# A nanobody against a bacterial archease domain protein

A leucine on a β-strand is the landmark of the site examined here, on a bacterial archease domain-containing protein. Other hydrophobic side chains lie near it, with glutamates around them. The binder was a nanobody, numbered sequentially along its chain, not by an antibody scheme. All structures and binding effects were computed, not measured, and may be mistaken.

Target sequence: MSANIEPIDHDADAGFEITADSLPELFRAAALGMLDIILDRRKLESRTTRLVAVENESADLLLVDFLSEILSVVQGDRFGMFDIEMGEVTEKLAIAEVSGQRGIPMDAVKTEIKQVTYHQLKTEKNKTGQWVARVIFDL

Starting nanobody: EVQLVESGGGVVQPGGSLRLSCVASRILDDDNDMAWYRQTPGNQRDWLATINGNGKKYYADSVKGRFTVSRDNAKNTVYLQMNSLRPEDTALYYCRDINDNYWGQGTLVTVSS

The predicted pose of the binder on its target:
């Protein structure tokens, strides 16, 4: 089992905790979890690919930047993101290819996220060697 | 259909330099994210460097500080400047158009004494 995601649904915030065997699996699960909050991906098609790449000093800051860039592509550029394939992922660099379509059908929009927050942010390796992350979104 | 043609490969000694070129058959602009990969026999292609449409650059740890990606949109060309070459850099080098998922045919780089 490569990754598990558990919703955090409390106090009108949205978020989740993720446990994954690797950083790429952790980042992919976080991105897809966020996308499922904002889009019905079943109503989208994979027609073109966009690059998402971020760098930062720690895995925590990197994950926030990564999710924030994806959010900007979806909500800012109106890119209907269908899927994501992780490329190079380290504690300081994340590169992904995001596939989808230009434009988002009205019936594919679920919820808007205002921002990815630093609230209770956690990205760390646990005692069994798995990566664990917690991410909270401001709706 | 986009065609990508790599050139500039060859044989060099360790510590040497090469500059690879990738000429695209279409106009490159702010909507084109381009990348370089390499492949040794029996292995998957390894990502090396990416230059996005806005000119921002990203590198794999294995080549950071030694390789530089750049683009000249007026010439529809992306470059990979490779310095301080090592024997483990021996590979077939590919240019890729990420957005439309086109690959070139590759150019061979051999680093040996």
């Amino acid at each position: 089992m490569s990754a598990n995601i558990e919703p955090i649904d409390h106090d009108a915030d949205a978020g989740f905790e993720i446990t994954a065997d690797s950083l790429p699996e952790l980042f992919r699960a976080a991105a897809l979890g966020m996308l499922d909050i904002i889009l019905d991906r079943r109503k989208l098609e994979s027609r073109t690919t966009r690059l998402v790449a971020v760098e930062n000093e720690s895995a925590d800051l990197l994950l926030v930047d990564f999710l924030s860039e994806i959010l900007s592509v979806v909500q800012g550029d109106r890119f209907g993101m269908f899927d994501i394939e992780m490329g190079e992922v380290t504690e300081k660099l994340a590169i992904a290819e995001v596939s989808g379509q230009r434009g988002i059908p009205m019936d594919a929009v679920k919820t808007e996220i205002k921002q990815v927050t630093y609230h209770q942010l956690k990205t760390e390796k646990n005692k069994t060697g798995q990566w664990v992350a917690r991410v909270i979104f401001d709706l | 259909e986009v065609q990508l043609v790599e050139s500039g490969g060859g044989v060099v000694q360790p510590g040497g330099s090469l500059r690879l070129s990738c000429v695209a058959s279409r106009i490159l602009d702010d909507d084109n994210d381009m990348a370089w990969y390499r492949q040794t026999p029996g292995n998957q292609r390894d990502w090396l460097a990416t230059i996005n449409g806005n000119g921002k650059k990203y590198y794999a740890d294995s080549v950071k500080g030694r390789f530089t990606v750049s683009r000249d949109n007026a010439k529809n060309t992306v470059y990979l400047q490779m310095n301080s070459l090592r024997p483990e850099d021996t590979a077939l080098y590919y240019c890729r158009d990420i957005n439309d998922n086109y690959w070139g045919q590759g150019t061979l780089v051999t680093v040996s004494s």

At the start, nanobody D33 and T50 rested against that leucine, target L51. Framework W47 met target E88, L93 and I95, while Y58 in CDR2 lay over target A53, E55 and L93. In CDR3, R96 formed a salt bridge with target E97, I98 leaned on the same glutamate, and N99 hydrogen-bonded to the backbone of target T49. Each round altered the working design, the best nanobody up to that point.

## Round 1: K57P

K57, in CDR2, had no lasting contact with the target. The K57P variant, modelled in the complex, was seemingly a stronger binder and became the working design. Proline made no contact either, so any benefit was probably indirect, perhaps a stiffer backbone beside Y58.

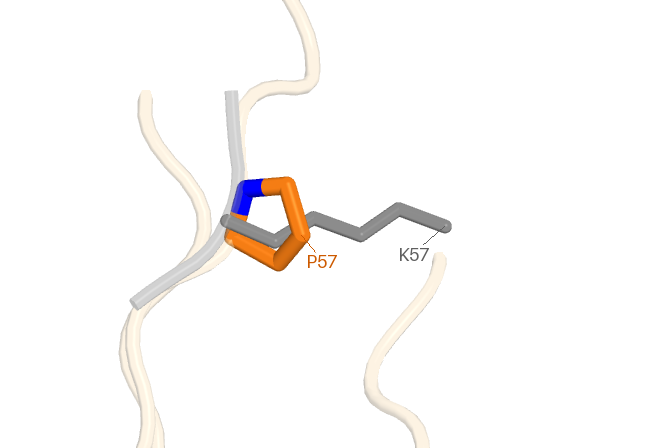
Close-up of K57P, with the old side chain gray and the new one orange; target residues, blue in these close-ups, are too distant to appear here. Only one of the repeated predictions is pictured each time, with dashes for its possible hydrogen bonds; the description keeps to bonds found in a majority of the models.

## Round 2: T50W/N54R/I98A

T50 touched target L51, I98 touched target E97, and N54 had no steady partner. In prediction, the variant looked like a far worse binder than the working design and was dropped. It could not be placed reliably on the target, leaving no contacts to show which substitution mattered.

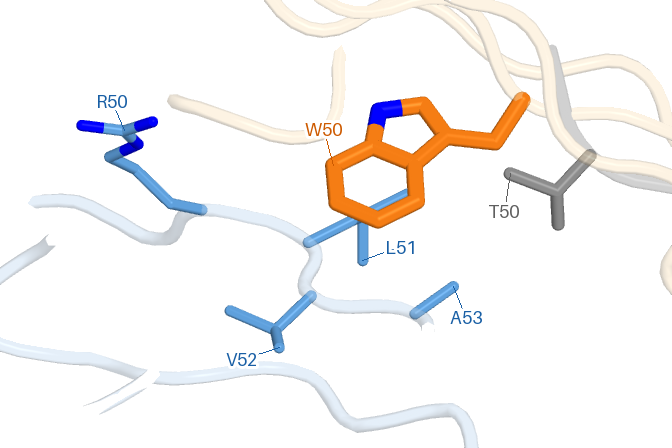
T50W beside target R50, L51, V52 and A53.

## Round 3: D31G/Y58R/R96V

D31 grazed target R102, Y58 covered target A53 and E55, and R96 paired with target E97. The predicted result for binding was a large loss, with no dependable binding mode. Removing an aromatic ring and a salt bridge together may have cost too much.

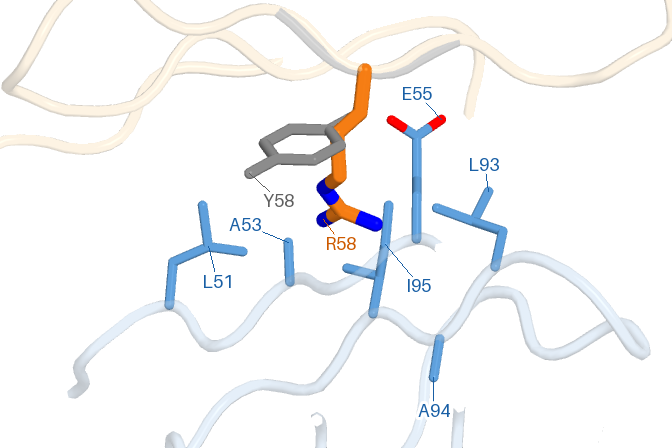
Y58R, overlaid on the earlier design's pose, near target A53, E55, L93 and I95.

## Round 4: N32D/P57K/I98V

Neither N32 nor P57 engaged the target, whereas I98 lay against target E97. The modelled variant was seemingly a much weaker binder. V98 touched target L51 instead, and D32 and K57 found no partners. Undoing the proline or shortening residue 98 could each have contributed.

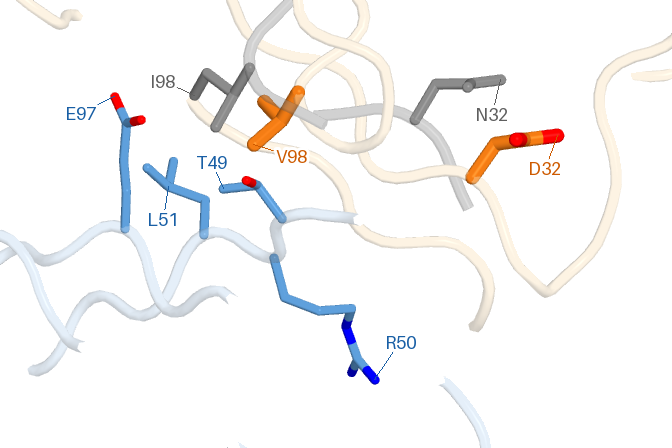
I98V and N32D with target T49, R50, L51 and E97.

## Round 5: D31E/N54R/P57K/I98V

D31 brushed target R102 and I98 met target E97, while N54 and P57 were free. This variant looked like a far worse binder in prediction. Yet E31 formed a salt bridge with target R102, R54 grazed target D77, and V98 reached target L51 and E97. These contacts did not explain the loss, though P57K/I98V, shared with round 4, was a plausible cause.

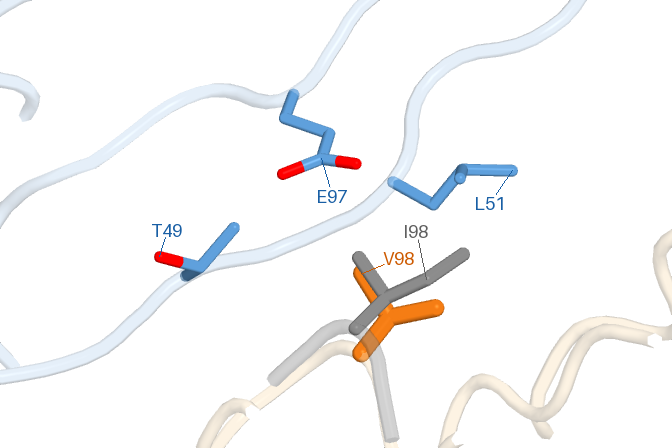
I98V near target T49, L51 and E97.

## Round 6: T50W

T50 offered a small side chain to target L51. The computed result was a large loss in binding relative to the working design, which kept only K57P. Tryptophan reached target L51, A53 and I95, but nanobody I98 lost touch with target E97. With these neighbors, the bulky ring may have disturbed the fit of CDR3.

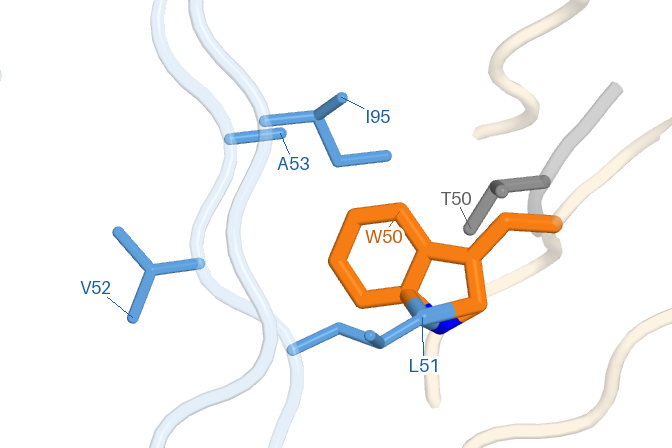
T50W against target L51, V52, A53 and I95.

## Round 7: D33H/Y58D/I98L

D33 lay against target L51 and hydrogen-bonded to its backbone, Y58 covered target A53 and E55, and I98 met target E97. The modelled variant was seemingly a far weaker binder and had no trustworthy pose. Histidine may have broken the backbone bond, and D58 would have brought a negative charge near target E55.

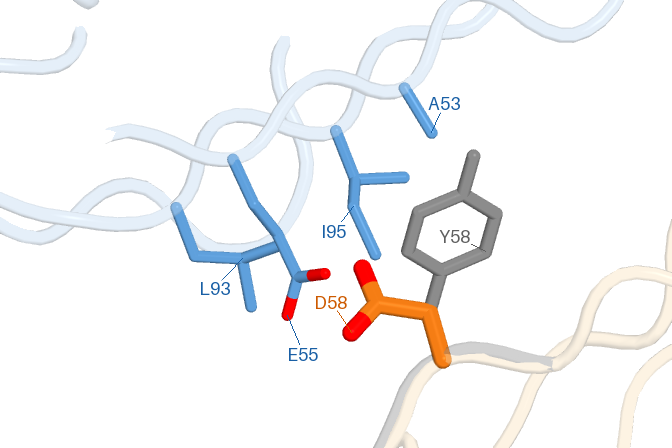
Y58D, overlaid on the earlier design's pose, near target A53, E55, L93 and I95.

## Round 8: D33Y/R96T/I98W/D100N

D33 held target L51, R96 and I98 engaged target E97, and D100 skimmed target T48. The variant was predicted to be a much worse binder, and its placement was uncertain. The new rings might have crowded the strand just as the salt bridge was removed.

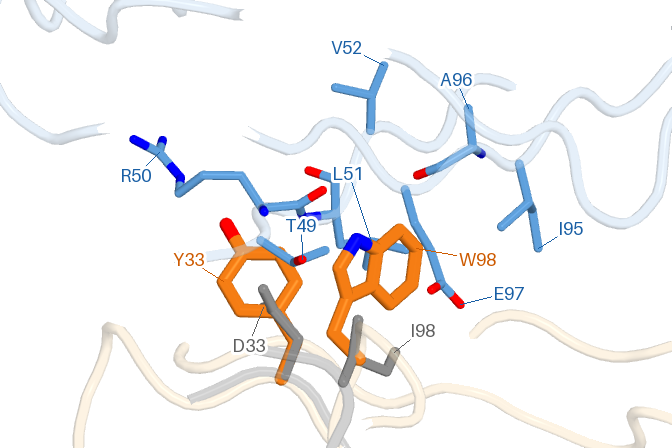
I98W and D33Y, overlaid on the earlier design's pose, with target residues including R50, L51 and E97.

## Round 9: T50W/N52I/I98A

T50 rested on target L51, N52 only grazed it, and I98 touched target E97. The predicted result was a gain in binding, and all three substitutions were carried forward.

W50 now spanned target L51, I95, A96 and E97, I52 lay along target L51, V52 and A53, and A98 touched target L51. Nanobody W47 exchanged its packing against target E88 for a hydrogen bond, and K56 paired with target E55, although D61 came near the like-charged target E88.

The substitutions seemed to cooperate, with isoleucine extending the hydrophobic surface and alanine perhaps leaving room for tryptophan. Round 2 had N54R in place of N52I, which suggested a role for I52 without isolating it.

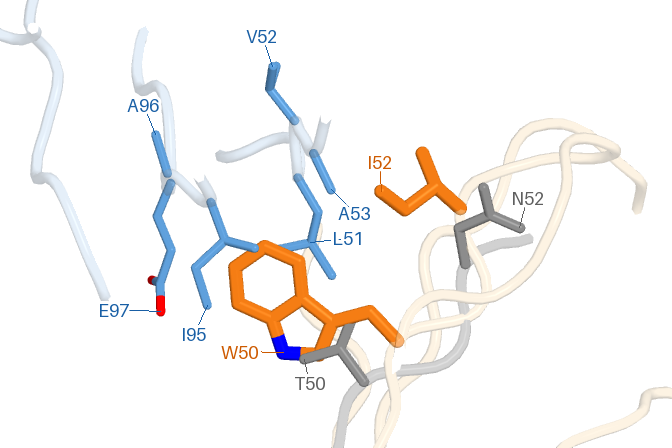
T50W and N52I against target L51, V52, A53, I95, A96 and E97.

## Round 10: D33F/I52L/R96Y/D100S

D33 bonded to the backbone of target L51, I52 lined target L51 through A53, R96 paired with target E97, and D100 skimmed target T48. The modelled variant was seemingly a far weaker binder, with no reliable pose. Aromatic rings probably could not replace the polar interactions of D33 and R96.

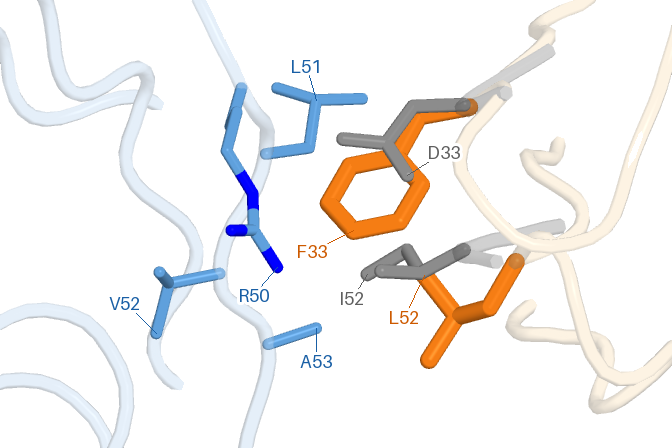
D33F and I52L near target R50, L51, V52 and A53.

## Round 11: W50F/I52G/K56S/A98L

W50, I52 and A98 surrounded target L51, and K56 formed a salt bridge with target E55. In prediction, the variant looked like a much worse binder and could not be positioned with confidence. Smaller residues at 50 and 52 and a larger one at 98 may have spoiled the fit around the leucine.

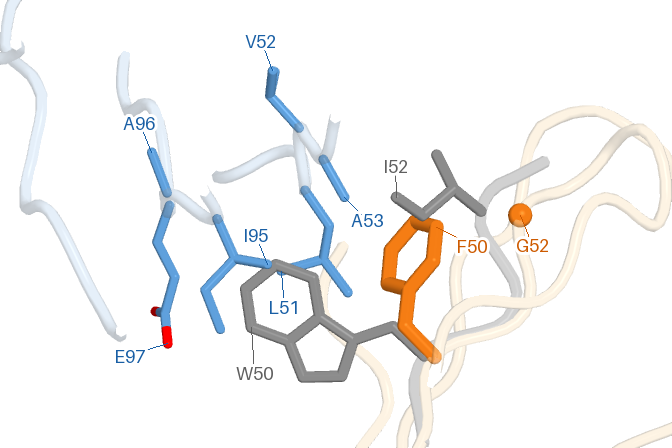
W50F and I52G, overlaid on the earlier design's pose, near target L51, V52, A53 and I95.

## Round 12: M34A

M34, in CDR1, made only glancing contact with target L51. The computed result was a large loss in binding. Alanine kept that contact, so the interface offered no explanation. This side chain usually points into the nanobody core, and shortening it may have loosened the support for CDR1.

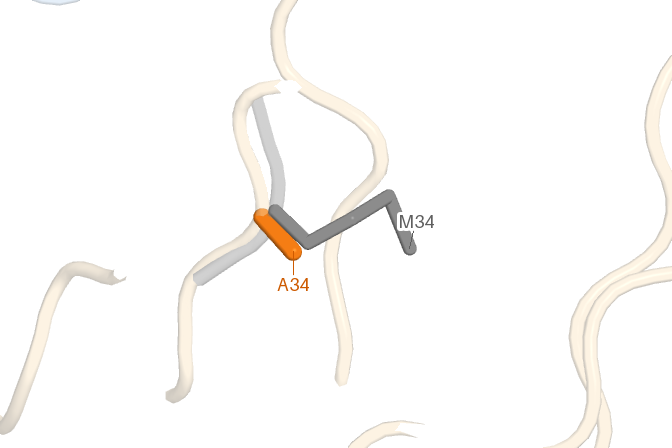
M34A, with no target residue near enough to be drawn.

## Round 13: D29T/N32D/N54R/Y58F

D29, N32 and N54 had no steady partners. Y58 lay over target A53, V54 and E55 and hydrogen-bonded to the A53 backbone. The modelled variant was seemingly a stronger binder and became the working design.

F58 kept the packing without the hydrogen bond, suggesting that the ring mattered more than the hydroxyl. The other new residues stayed clear of the target. Nanobody D33 gained a salt bridge with target R50, while W50 lost target E97 and K56 lost target E55. No single substitution could be credited, but N32D and N54R, both seen in rejected variants, were evidently tolerable here.

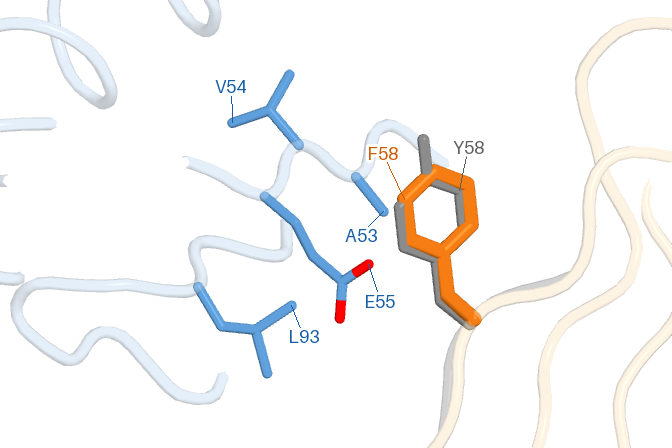
Y58F against target A53, V54, E55 and L93.

## Round 14: T29D/W50T/N99T

T29 was free, W50 covered target L51, I95 and A96, and N99 hydrogen-bonded to target T48 and T49. The variant looked like a far worse binder in prediction.

T50 reached only target L51. T99 kept the bonds made through its own backbone but lost the side-chain bond to target T49, and D29 found no partner. Nanobody W47 lost its bond to target E88, although K56 regained target E55. Reduced hydrophobic coverage and hydrogen bonding probably outweighed that salt bridge.

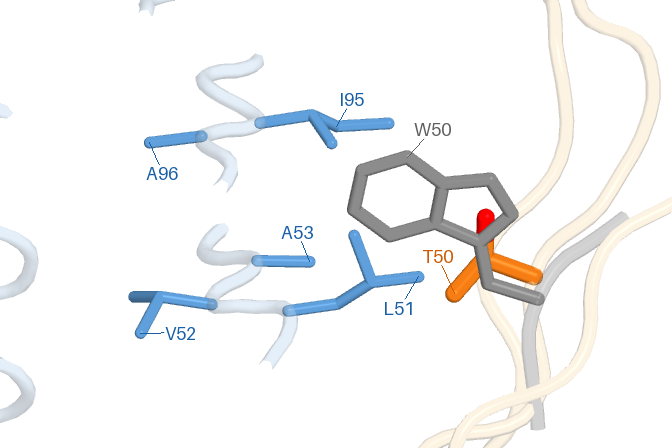
W50T near target L51, V52, A53, I95 and A96.

## Round 15: A35H

A35, at the end of CDR1, lightly touched target L51. The predicted result was a large loss in binding, with no credible pose. There was probably too little room for histidine beside the leucine.

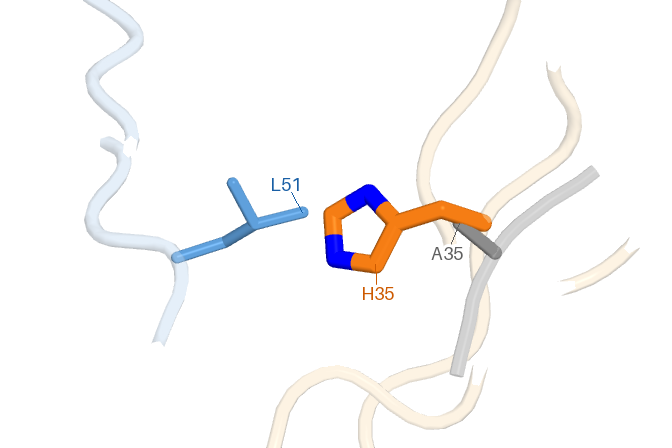
A35H near target L51.

## What the predictions favored

The round 13 design was the best overall, carrying D29T/N32D/T50W/N52I/N54R/K57P/Y58F/I98A. It had a confidently modelled interface and was predicted to bind far better than the start.

Final nanobody: EVQLVESGGGVVQPGGSLRLSCVASRILTDDDDMAWYRQTPGNQRDWLAWIIGRGKPFYADSVKGRFTVSRDNAKNTVYLQMNSLRPEDTALYYCRDANDNYWGQGTLVTVSS

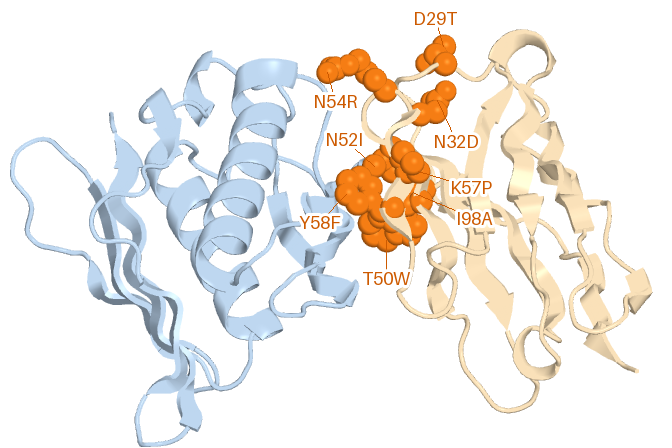
The final complex, with the target pale blue, the nanobody pale orange and side chains that differ from the start as orange spheres.

The predictions favored a fitted hydrophobic surface around target L51, formed by nanobody W50, I52 and a small A98. Tryptophan was favored only alongside those neighbors. An aromatic ring at nanobody position 58 covered target A53 through E55, and W47 covered target L93 and I95 while bonding to E88.

Around this patch, the favored design had complementary charges: nanobody D33 with target R50, R96 with target E97, and K64 with target E55. Nanobody D33 and N99 also hydrogen-bonded to the target backbone at L51 and T49, respectively. Away from direct contact, proline was preferred at nanobody position 57.

The clearest things to avoid were shortening M34, putting a bulky residue at 35, and adding W50 alone. Variants with rings at 33, charges at 58 or no arginine at 96 were also predicted to bind much worse, though always in combination with other substitutions.